Tuning a nanobody against ribosomal protein uS11

The starting design is a nanobody that lies against small ribosomal subunit protein uS11, using its framework as well as its three CDR loops.

Target sequence: MAKEIKKTLNTGRIYITASFNNTLVTITDQNGQVMFWGSTGLSGFKGARKSTPYAATTAIENAVKKAKEAGLTSVQVFIKGPGAGRDAVLGVVRSQGLKVTSLADISPMAHNGPRPSKRRKGK

Starting nanobody: EVQLVESGGGLVQPGRSLTLSCAASGFTFTLYEMGWYRQAPGKQRELVAAIKDTRPDYADSVKGRFTISRDNAKNSIYLQMNSLRPEDTALYYCAAQAIRGDDFYWGQGTQVTVSS

Structure prediction before any mutation:
Amino acid sequence: MAKEIKKTLNTGRIYITASFNNTLVTITDQNGQVMFWGSTGLSGFKGARKSTPYAATTAIENAVKKAKEAGLTSVQVFIKGPGAGRDAVLGVVRSQGLKVTSLADISPMAHNGPRPSKRRKGK
Amino acid sequence: EVQLVESGGGLVQPGRSLTLSCAASGFTFTLYEMGWYRQAPGKQRELVAAIKDTRPDYADSVKGRFTISRDNAKNSIYLQMNSLRPEDTALYYCAAQAIRGDDFYWGQGTQVTVSS
Repeated sequence: MAKEIKKTLNTGRIYITASFNNTLVTITDQNGQVMFWGSTGLSGFKGARKSTPYAATTAIENAVKKAKEAGLTSVQVFIKGPGAGRDAVLGVVRSQGLKVTSLADISPMAHNGPRPSKRRKGK
Repeated sequence: EVQLVESGGGLVQPGRSLTLSCAASGFTFTLYEMGWYRQAPGKQRELVAAIKDTRPDYADSVKGRFTISRDNAKNSIYLQMNSLRPEDTALYYCAAQAIRGDDFYWGQGTQVTVSS
């Protein structure tokens, strides 16, 4: 298989998995083909620092910068989970100048349904 | 031509272990971050684990049970999956992301099924 098309497509999708302990980033084209990934650990954060808003912002910024260099200008944003990456993604997308065409919460039932009391970990 | 070839999938009982392998060719291996995605039926493909140089990271759902490792001499990555659960059932894909630039490659996937 030849290398993937270097996108000059202006539209893509950002998927954020925002757990309490980590933020994972997947950036796809508009057909869902993954083109970039990121995470707090891959951005150099360890242990409890991976759960911070700063770590989430950094992980998302690093992945978005690569996607912008490939030509990305417009995104649909998909967010899963309650962690710090949930709010961080909107700040990053706006600060990096990407147009947000839609925003969806795709959290599974365990994150949106009957959740036990809010216990804090690693903060 | 670029190839990412996964192996090691199979049917196992809950609580057991598997090791997935991915052999890479057609690019300079050390210039790429490597990772594993998985896709269960009816679900979005999701990042499971990735490794940049020697630094791994994991989805929360597998942390403590799965270990990604990298062998630059063999142009390969591995995913050691311990304490497997039925919800780990998925097609597991190897992926490579260029550290510089925007090249990204997929493997064909290897099926992991955890069932009694």

The structures and changes in binding described here are all predictions, not measurements. Residues are numbered sequentially along each chain, not by an antibody scheme.

The nanobody's Glu33, Tyr37, Ala50, Ala95, Gln97 and Phe104 gather around Trp37, on a strand of the target. CDR2 sits by target Ser39 through Gly44, while CDR3 reaches target Lys66 on a helix. Each variant is made from the best design so far, the baseline, and compared with it.

A95K + D103Y changes an alanine resting on target Trp37 and an aspartate salt-bridged to target Lys6. The calculation strongly disfavors the pair and finds no reliable binding arrangement. Crowding by the new lysine or loss of the salt bridge could be responsible.

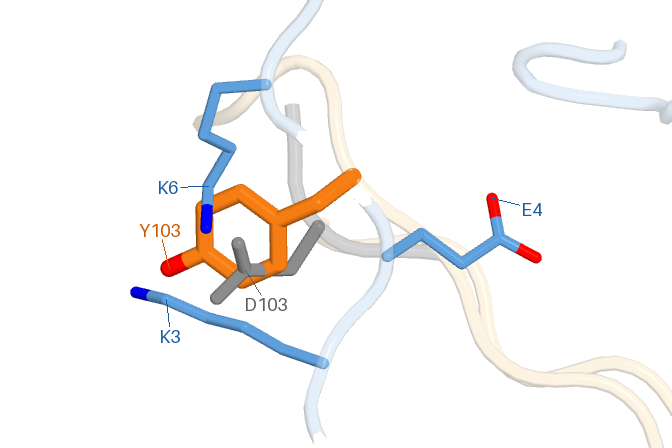
D103Y is overlaid on the baseline pose near target Glu4 and Lys6, with the old side chain gray, the new one orange and target residues blue. These views use one predicted model apiece and draw its polar contacts as dashes; a bond that most other predictions lack is treated as absent in the text.

D57M + Y58I alters CDR2. Asp57 hydrogen-bonds to target Asn22, Ser39 and the Gly41 backbone and pairs with target Lys50, while Tyr58 grazes target Asn22 and Leu24. The change is predicted to be highly deleterious. Met57 lies against target Leu24 and Leu42, and Ile58 makes no lasting contact. Greasy packing is probably a poor exchange for the polar network.

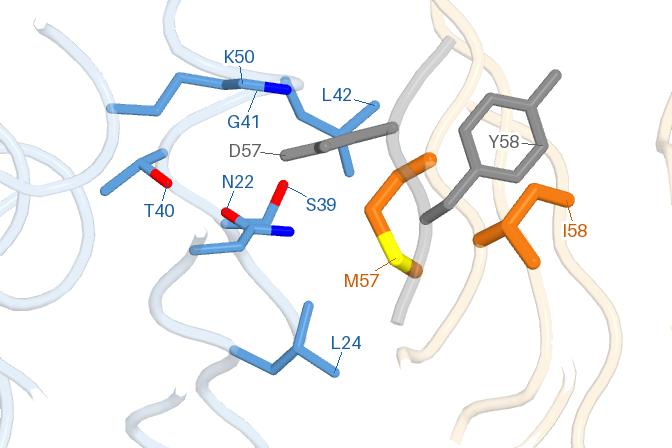
D57M + Y58I is shown with target Asn22, Leu24, Ser39, Leu42 and Lys50.

In Q97L + F104Y, the original glutamine bonds to the backbone of target Trp37, and the phenylalanine covers target Met35, Phe36 and Trp37. These mutations are expected to hurt badly. The nanobody cannot be placed with confidence, perhaps partly because leucine's side chain cannot form hydrogen bonds.

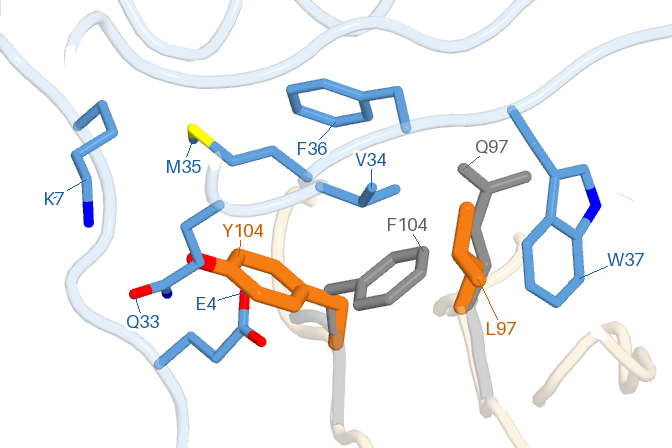
Q97L + F104Y is overlaid on the baseline pose beside target Met35, Phe36 and Trp37.

A50Y + K52S replaces two residues touching target Leu42, with the alanine also meeting target Trp37. The variant is heavily disfavored by the calculation, and no convincing complex emerges. Tyrosine may be too bulky here, though its effect cannot be separated from serine's.

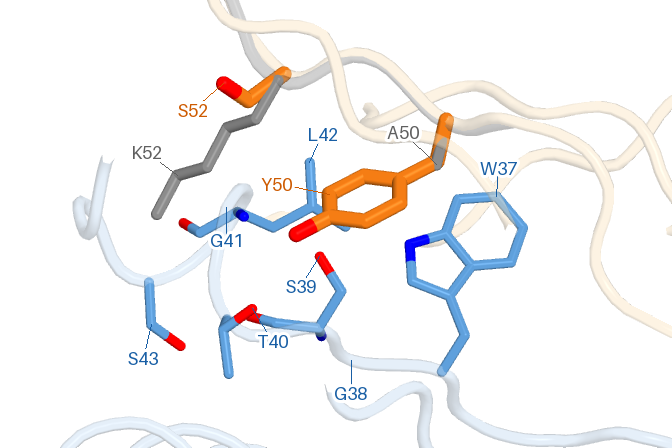
A50Y + K52S is overlaid on the baseline pose near target Trp37 and Leu42.

F104K changes only the ring lying across target Met35, Phe36 and Trp37. It is predicted to be deleterious. Lysine reaches the same residues and adds a backbone hydrogen bond with target Ile5, but the nanobody's Glu33 loses its bond to target Trp37. A charge likely suits this hydrophobic patch poorly.

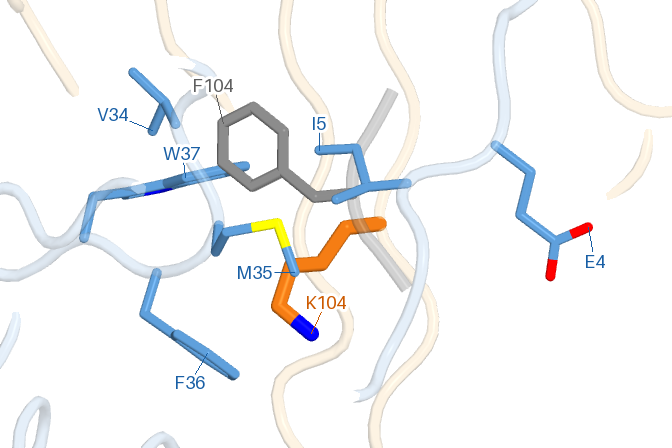
F104K appears with target Ile5, Met35, Phe36 and Trp37.

D57G + D102S removes the aspartate bonded to target Asn22 and Ser39, plus another that leans on target Phe36 and Ala70. The pair is expected to hurt greatly. No dependable pose results, plausibly because glycine has no side chain to sustain the CDR2 network.

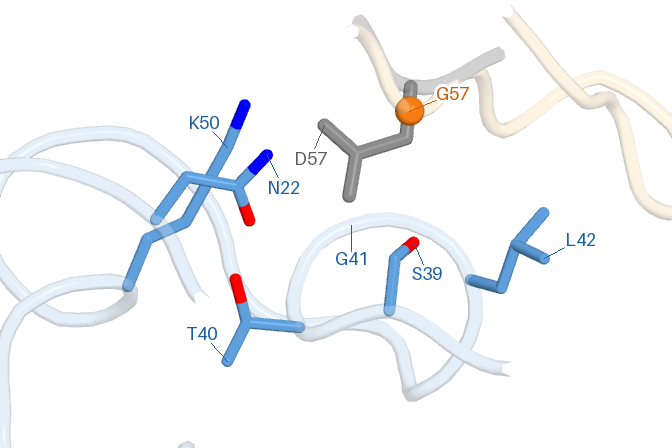
D57G is shown among target Asn22, Ser39, Gly41 and Lys50.

G101W replaces a CDR3 glycine whose backbone bonds to target Lys66. The calculation strongly disfavors it and leaves the binding geometry uncertain. The loop may be unable to accommodate so large a ring.

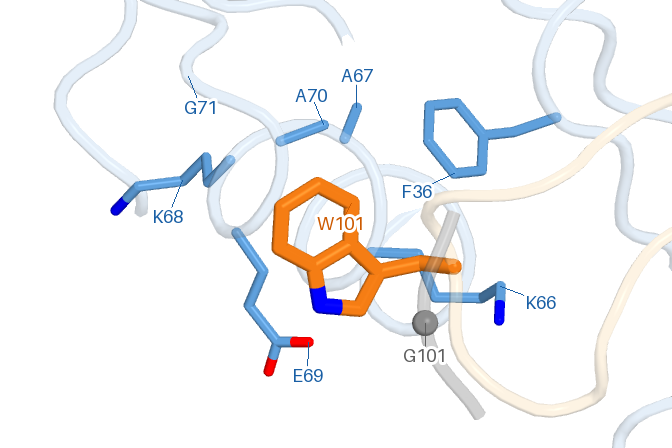
G101W is overlaid on the baseline pose by target Phe36, Lys66 and Ala70.

D57T + A96I changes the aspartate paired with target Lys50 and an alanine that just brushes target Trp37. The predicted effect is severely deleterious, with no trustworthy pose. Threonine can hydrogen-bond but lacks the negative charge, which may account for part of the loss.

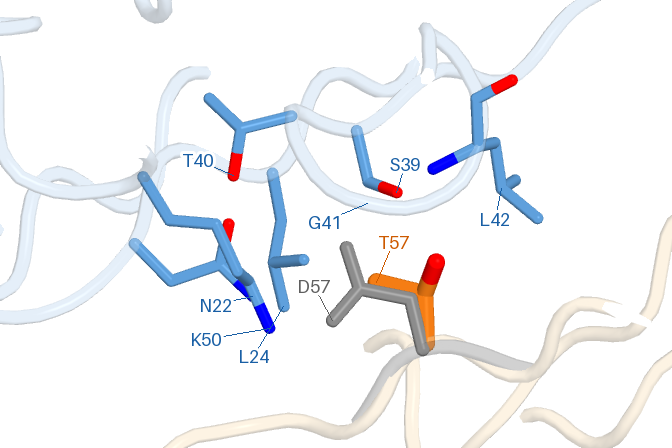
D57T is overlaid on the baseline pose near target Asn22, Ser39 and Lys50.

I51V + R100K swaps residues in marginal contact with target Leu42 and Lys66, respectively. The calculation favors this variant, and it becomes the baseline. Val51 remains peripheral, Lys100 has no steady partner, and the nanobody's Gln44 gains a bond to the backbone of target Gly32. Contacts at the mutated sites do not explain the gain.

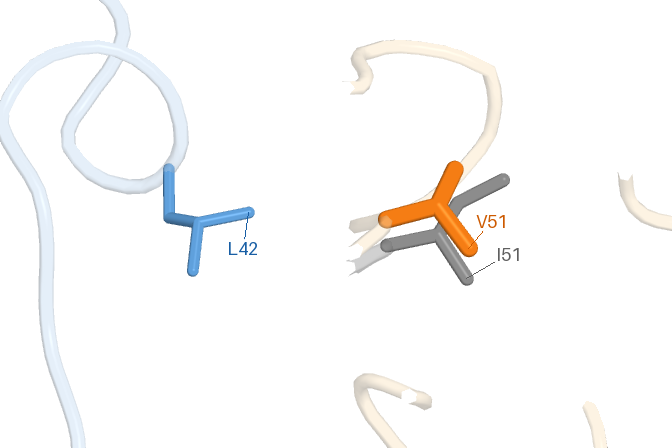
I51V is shown beside target Leu42.

V51W + F104V changes that valine near target Leu42 and the phenylalanine, which in this baseline meets target Ile5 as well as Met35 through Trp37. It is expected to hurt substantially, and no clear pose is found. Tryptophan might distort CDR2, while valine might leave the hydrophobic patch uncovered.

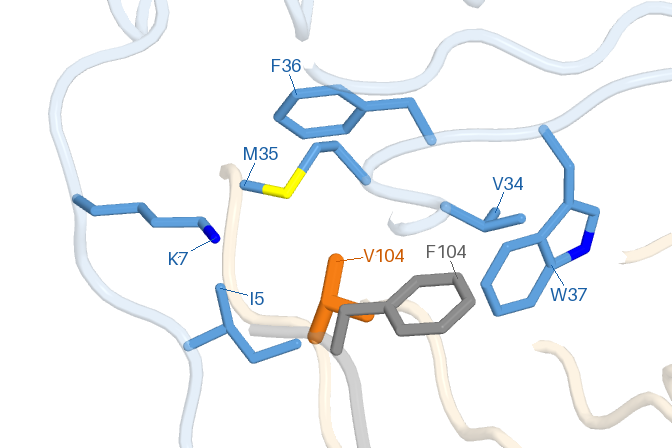
F104V appears with target Ile5 and Val34 through Trp37.

F104M changes the same phenylalanine on target Met35 through Trp37 by itself. It is predicted to be beneficial and joins the baseline. Methionine keeps those contacts and the backbone bond with target Ile5, while trading packing against Ile5 for target Val34. A flexible, uncharged chain may follow this strand better than a rigid ring.

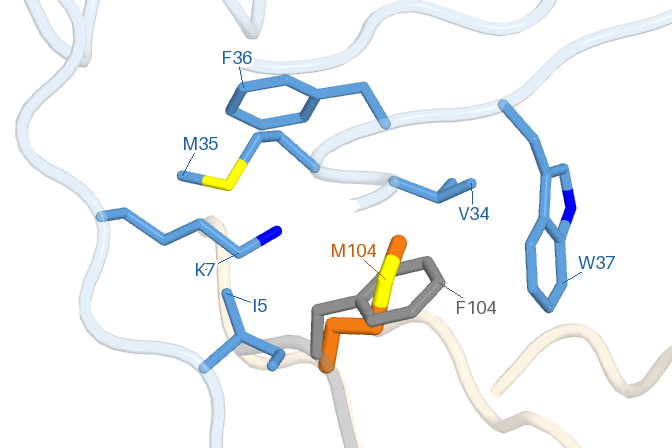
F104M is shown against target Ile5 and Val34 through Trp37.

D102E + M104V replaces that methionine and an aspartate now touching target Lys7 and Phe36. The calculation disfavors the combination. Val104 reaches only target Ile5, and Glu102 bonds to the backbone of target Ala70 but approaches target Glu69. Lost hydrophobic coverage and charge repulsion could both contribute.

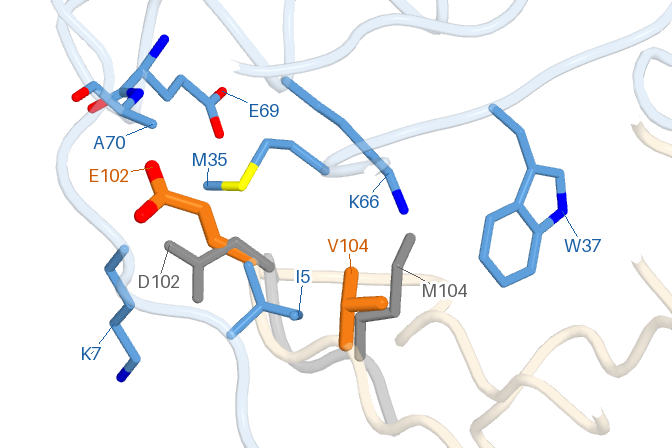
D102E + M104V appears with target Ile5, Lys7, Trp37, Glu69 and Ala70.

E33D + Y58F shortens a glutamate bonded to target Trp37 and trims a tyrosine whose backbone bonds to target Asn22. The result is predicted to be neutral, so the baseline stays. Asp33 loses the Trp37 bond but still touches target Leu42, and Phe58 keeps the backbone bond. Neither the lost bond nor the hydroxyl seems essential.

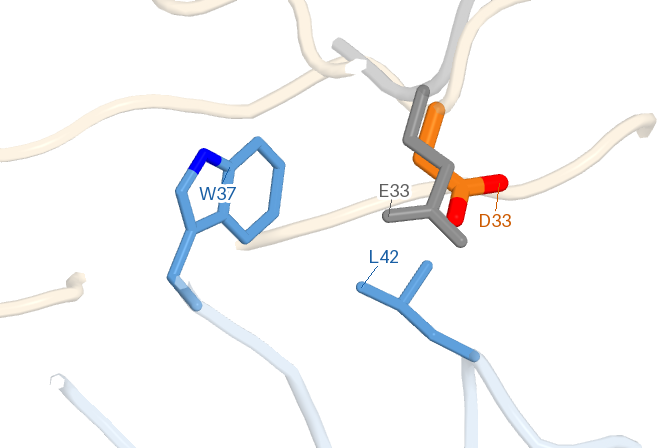
E33D is shown with target Trp37 and Leu42.

M34K + R55N changes a methionine that skims target Trp37 and an arginine lying against target Gly44 and Lys46. The pair is expected to help, and both mutations are carried forward. Lys34 stays marginal, while Asn55 bonds to the backbones of target Gly41 and Phe45. Those bonds and the removal of a positive charge beside target Lys46 are plausible causes, although neither mutation is tested alone.

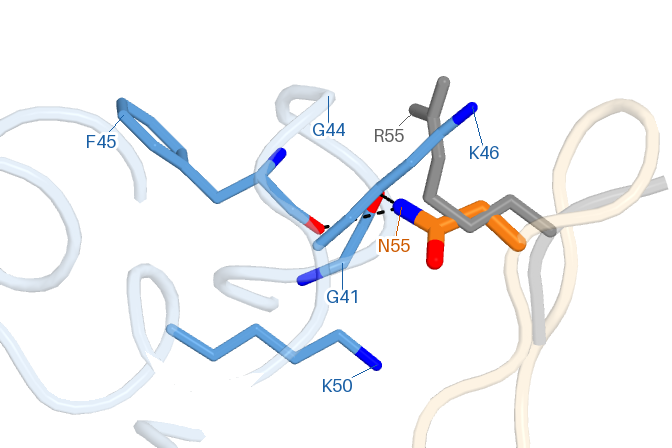
R55N appears among target Gly41, Phe45 and Lys46.

D57E + M104L lengthens the aspartate held by target Asn22, Ser39, Thr40, Gly41 and Lys50, and replaces the methionine spanning target Val34 through Trp37. It is predicted to be strongly deleterious. Glu57 keeps the salt bridge but loses the bond to the target's Thr40 backbone, and Leu104 misses target Phe36. With the chemistry conserved at both sites, shape is the likely issue.

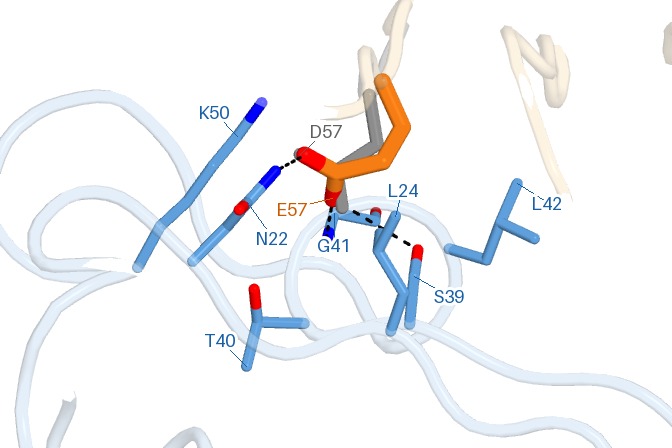
D57E is shown with target Asn22, Ser39, Thr40 and Lys50.

A50Y + D103Y replaces an alanine on target Leu42 and an aspartate now close to target Glu4. The calculation disfavors it by a wide margin. Tyr50 contacts target Trp37, Ser39 and Leu42, and Tyr103 meets target Glu4 and Lys6, but the nanobody's Asp57 loses its bond to target Thr40. The added bulk may unsettle CDR2 despite the new contacts.

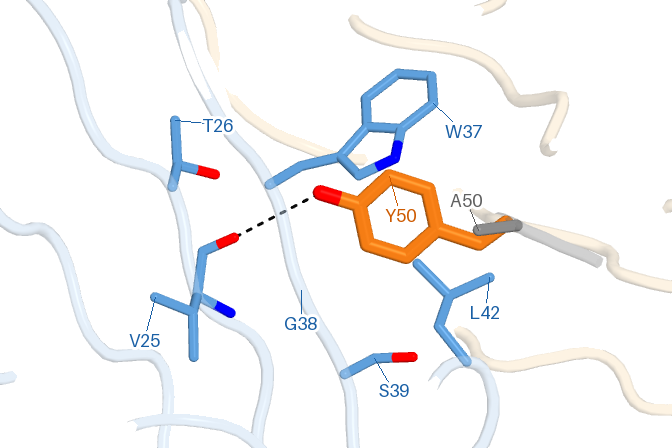
A50Y appears beside target Trp37, Ser39 and Leu42.

D57R + Y58T changes the salt-bridge partner of target Lys50 and the tyrosine next to target Asn22. It is expected to hurt severely, with no credible placement of the nanobody. Arginine would probably repel the lysine that aspartate attracts.

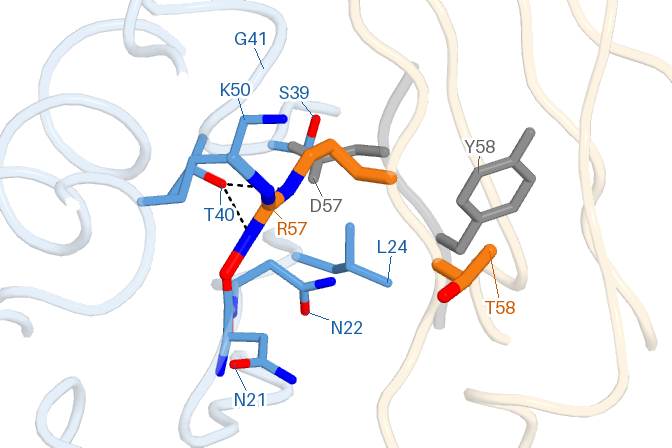
D57R + Y58T is shown near target Asn22, Ser39 and Lys50.

K34V + G101D replaces a lysine at the fringe of target Trp37 and the glycine bonded to target Lys66. The calculation is essentially indifferent, and the baseline is kept. Val34 remains peripheral and Asp101 preserves the backbone bond, suggesting that this contact does not require glycine.

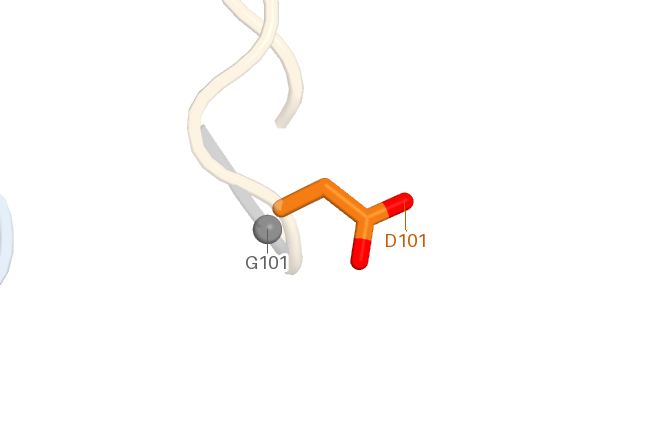
G101D is shown with no target residue close enough to draw.

D57H changes only the aspartate linking target Asn22, Ser39, Thr40, Gly41 and Lys50. It is predicted to be highly deleterious, and no reliable complex forms in the model. This isolates the importance of position 57, where a larger, mostly neutral ring presumably cannot stand in for a compact carboxylate.

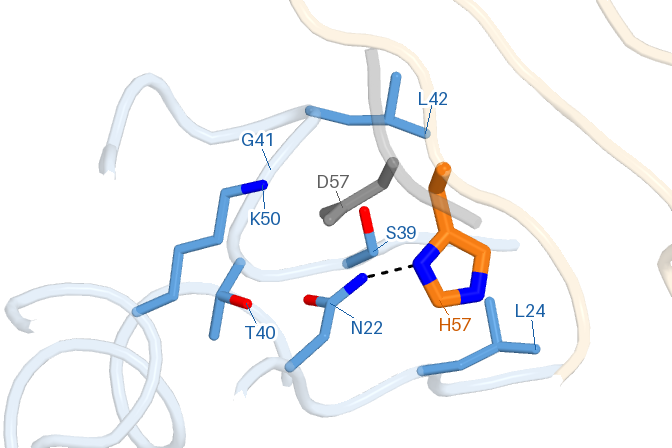
D57H appears among target Asn22, Ser39, Thr40, Gly41 and Lys50.

The best design overall carries M34K + I51V + R55N + R100K + F104M. The calculation strongly favors it over the start and models its interface with confidence.

Final nanobody: EVQLVESGGGLVQPGRSLTLSCAASGFTFTLYEKGWYRQAPGKQRELVAAVKDTNPDYADSVKGRFTISRDNAKNSIYLQMNSLRPEDTALYYCAAQAIKGDDMYWGQGTQVTVSS

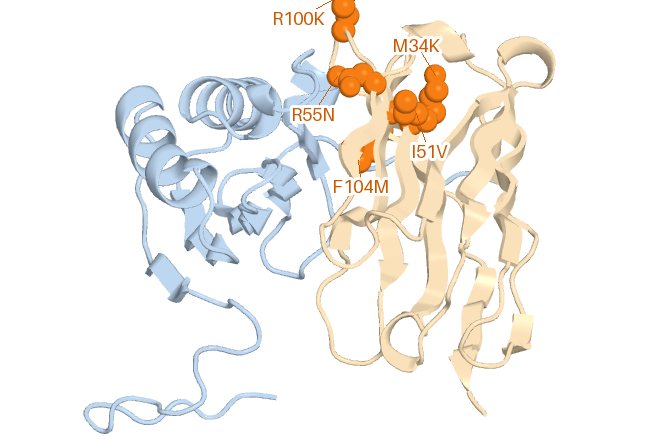
The final complex is shown with the target pale blue, the nanobody pale orange and the mutated side chains as orange spheres.

For this target, the predictions favor a binder that combines a precise polar anchor with hydrophobic cover. The anchor is the nanobody's Asp57, set among target Asn22, Ser39, Thr40, Gly41 and Lys50. Every variant that replaces it fares far worse, though most also carry a second mutation. The cover lies over target Val34 through Trp37, where methionine at binder position 104 is preferred to phenylalanine, and phenylalanine to lysine.

The favored binder also keeps Tyr37, Ala95 and Gln97 around target Trp37, a small residue at position 50, and CDR3 backbone bonds to target Lys66. A neutral hydrogen-bonding residue at binder position 55 appears to suit the loop around target Lys46. The predictions argue against tryptophan at binder position 101 and a positive charge at 104. On the weaker evidence of paired mutations, they also discourage bulk at 50 or 95 and a short side chain at 104.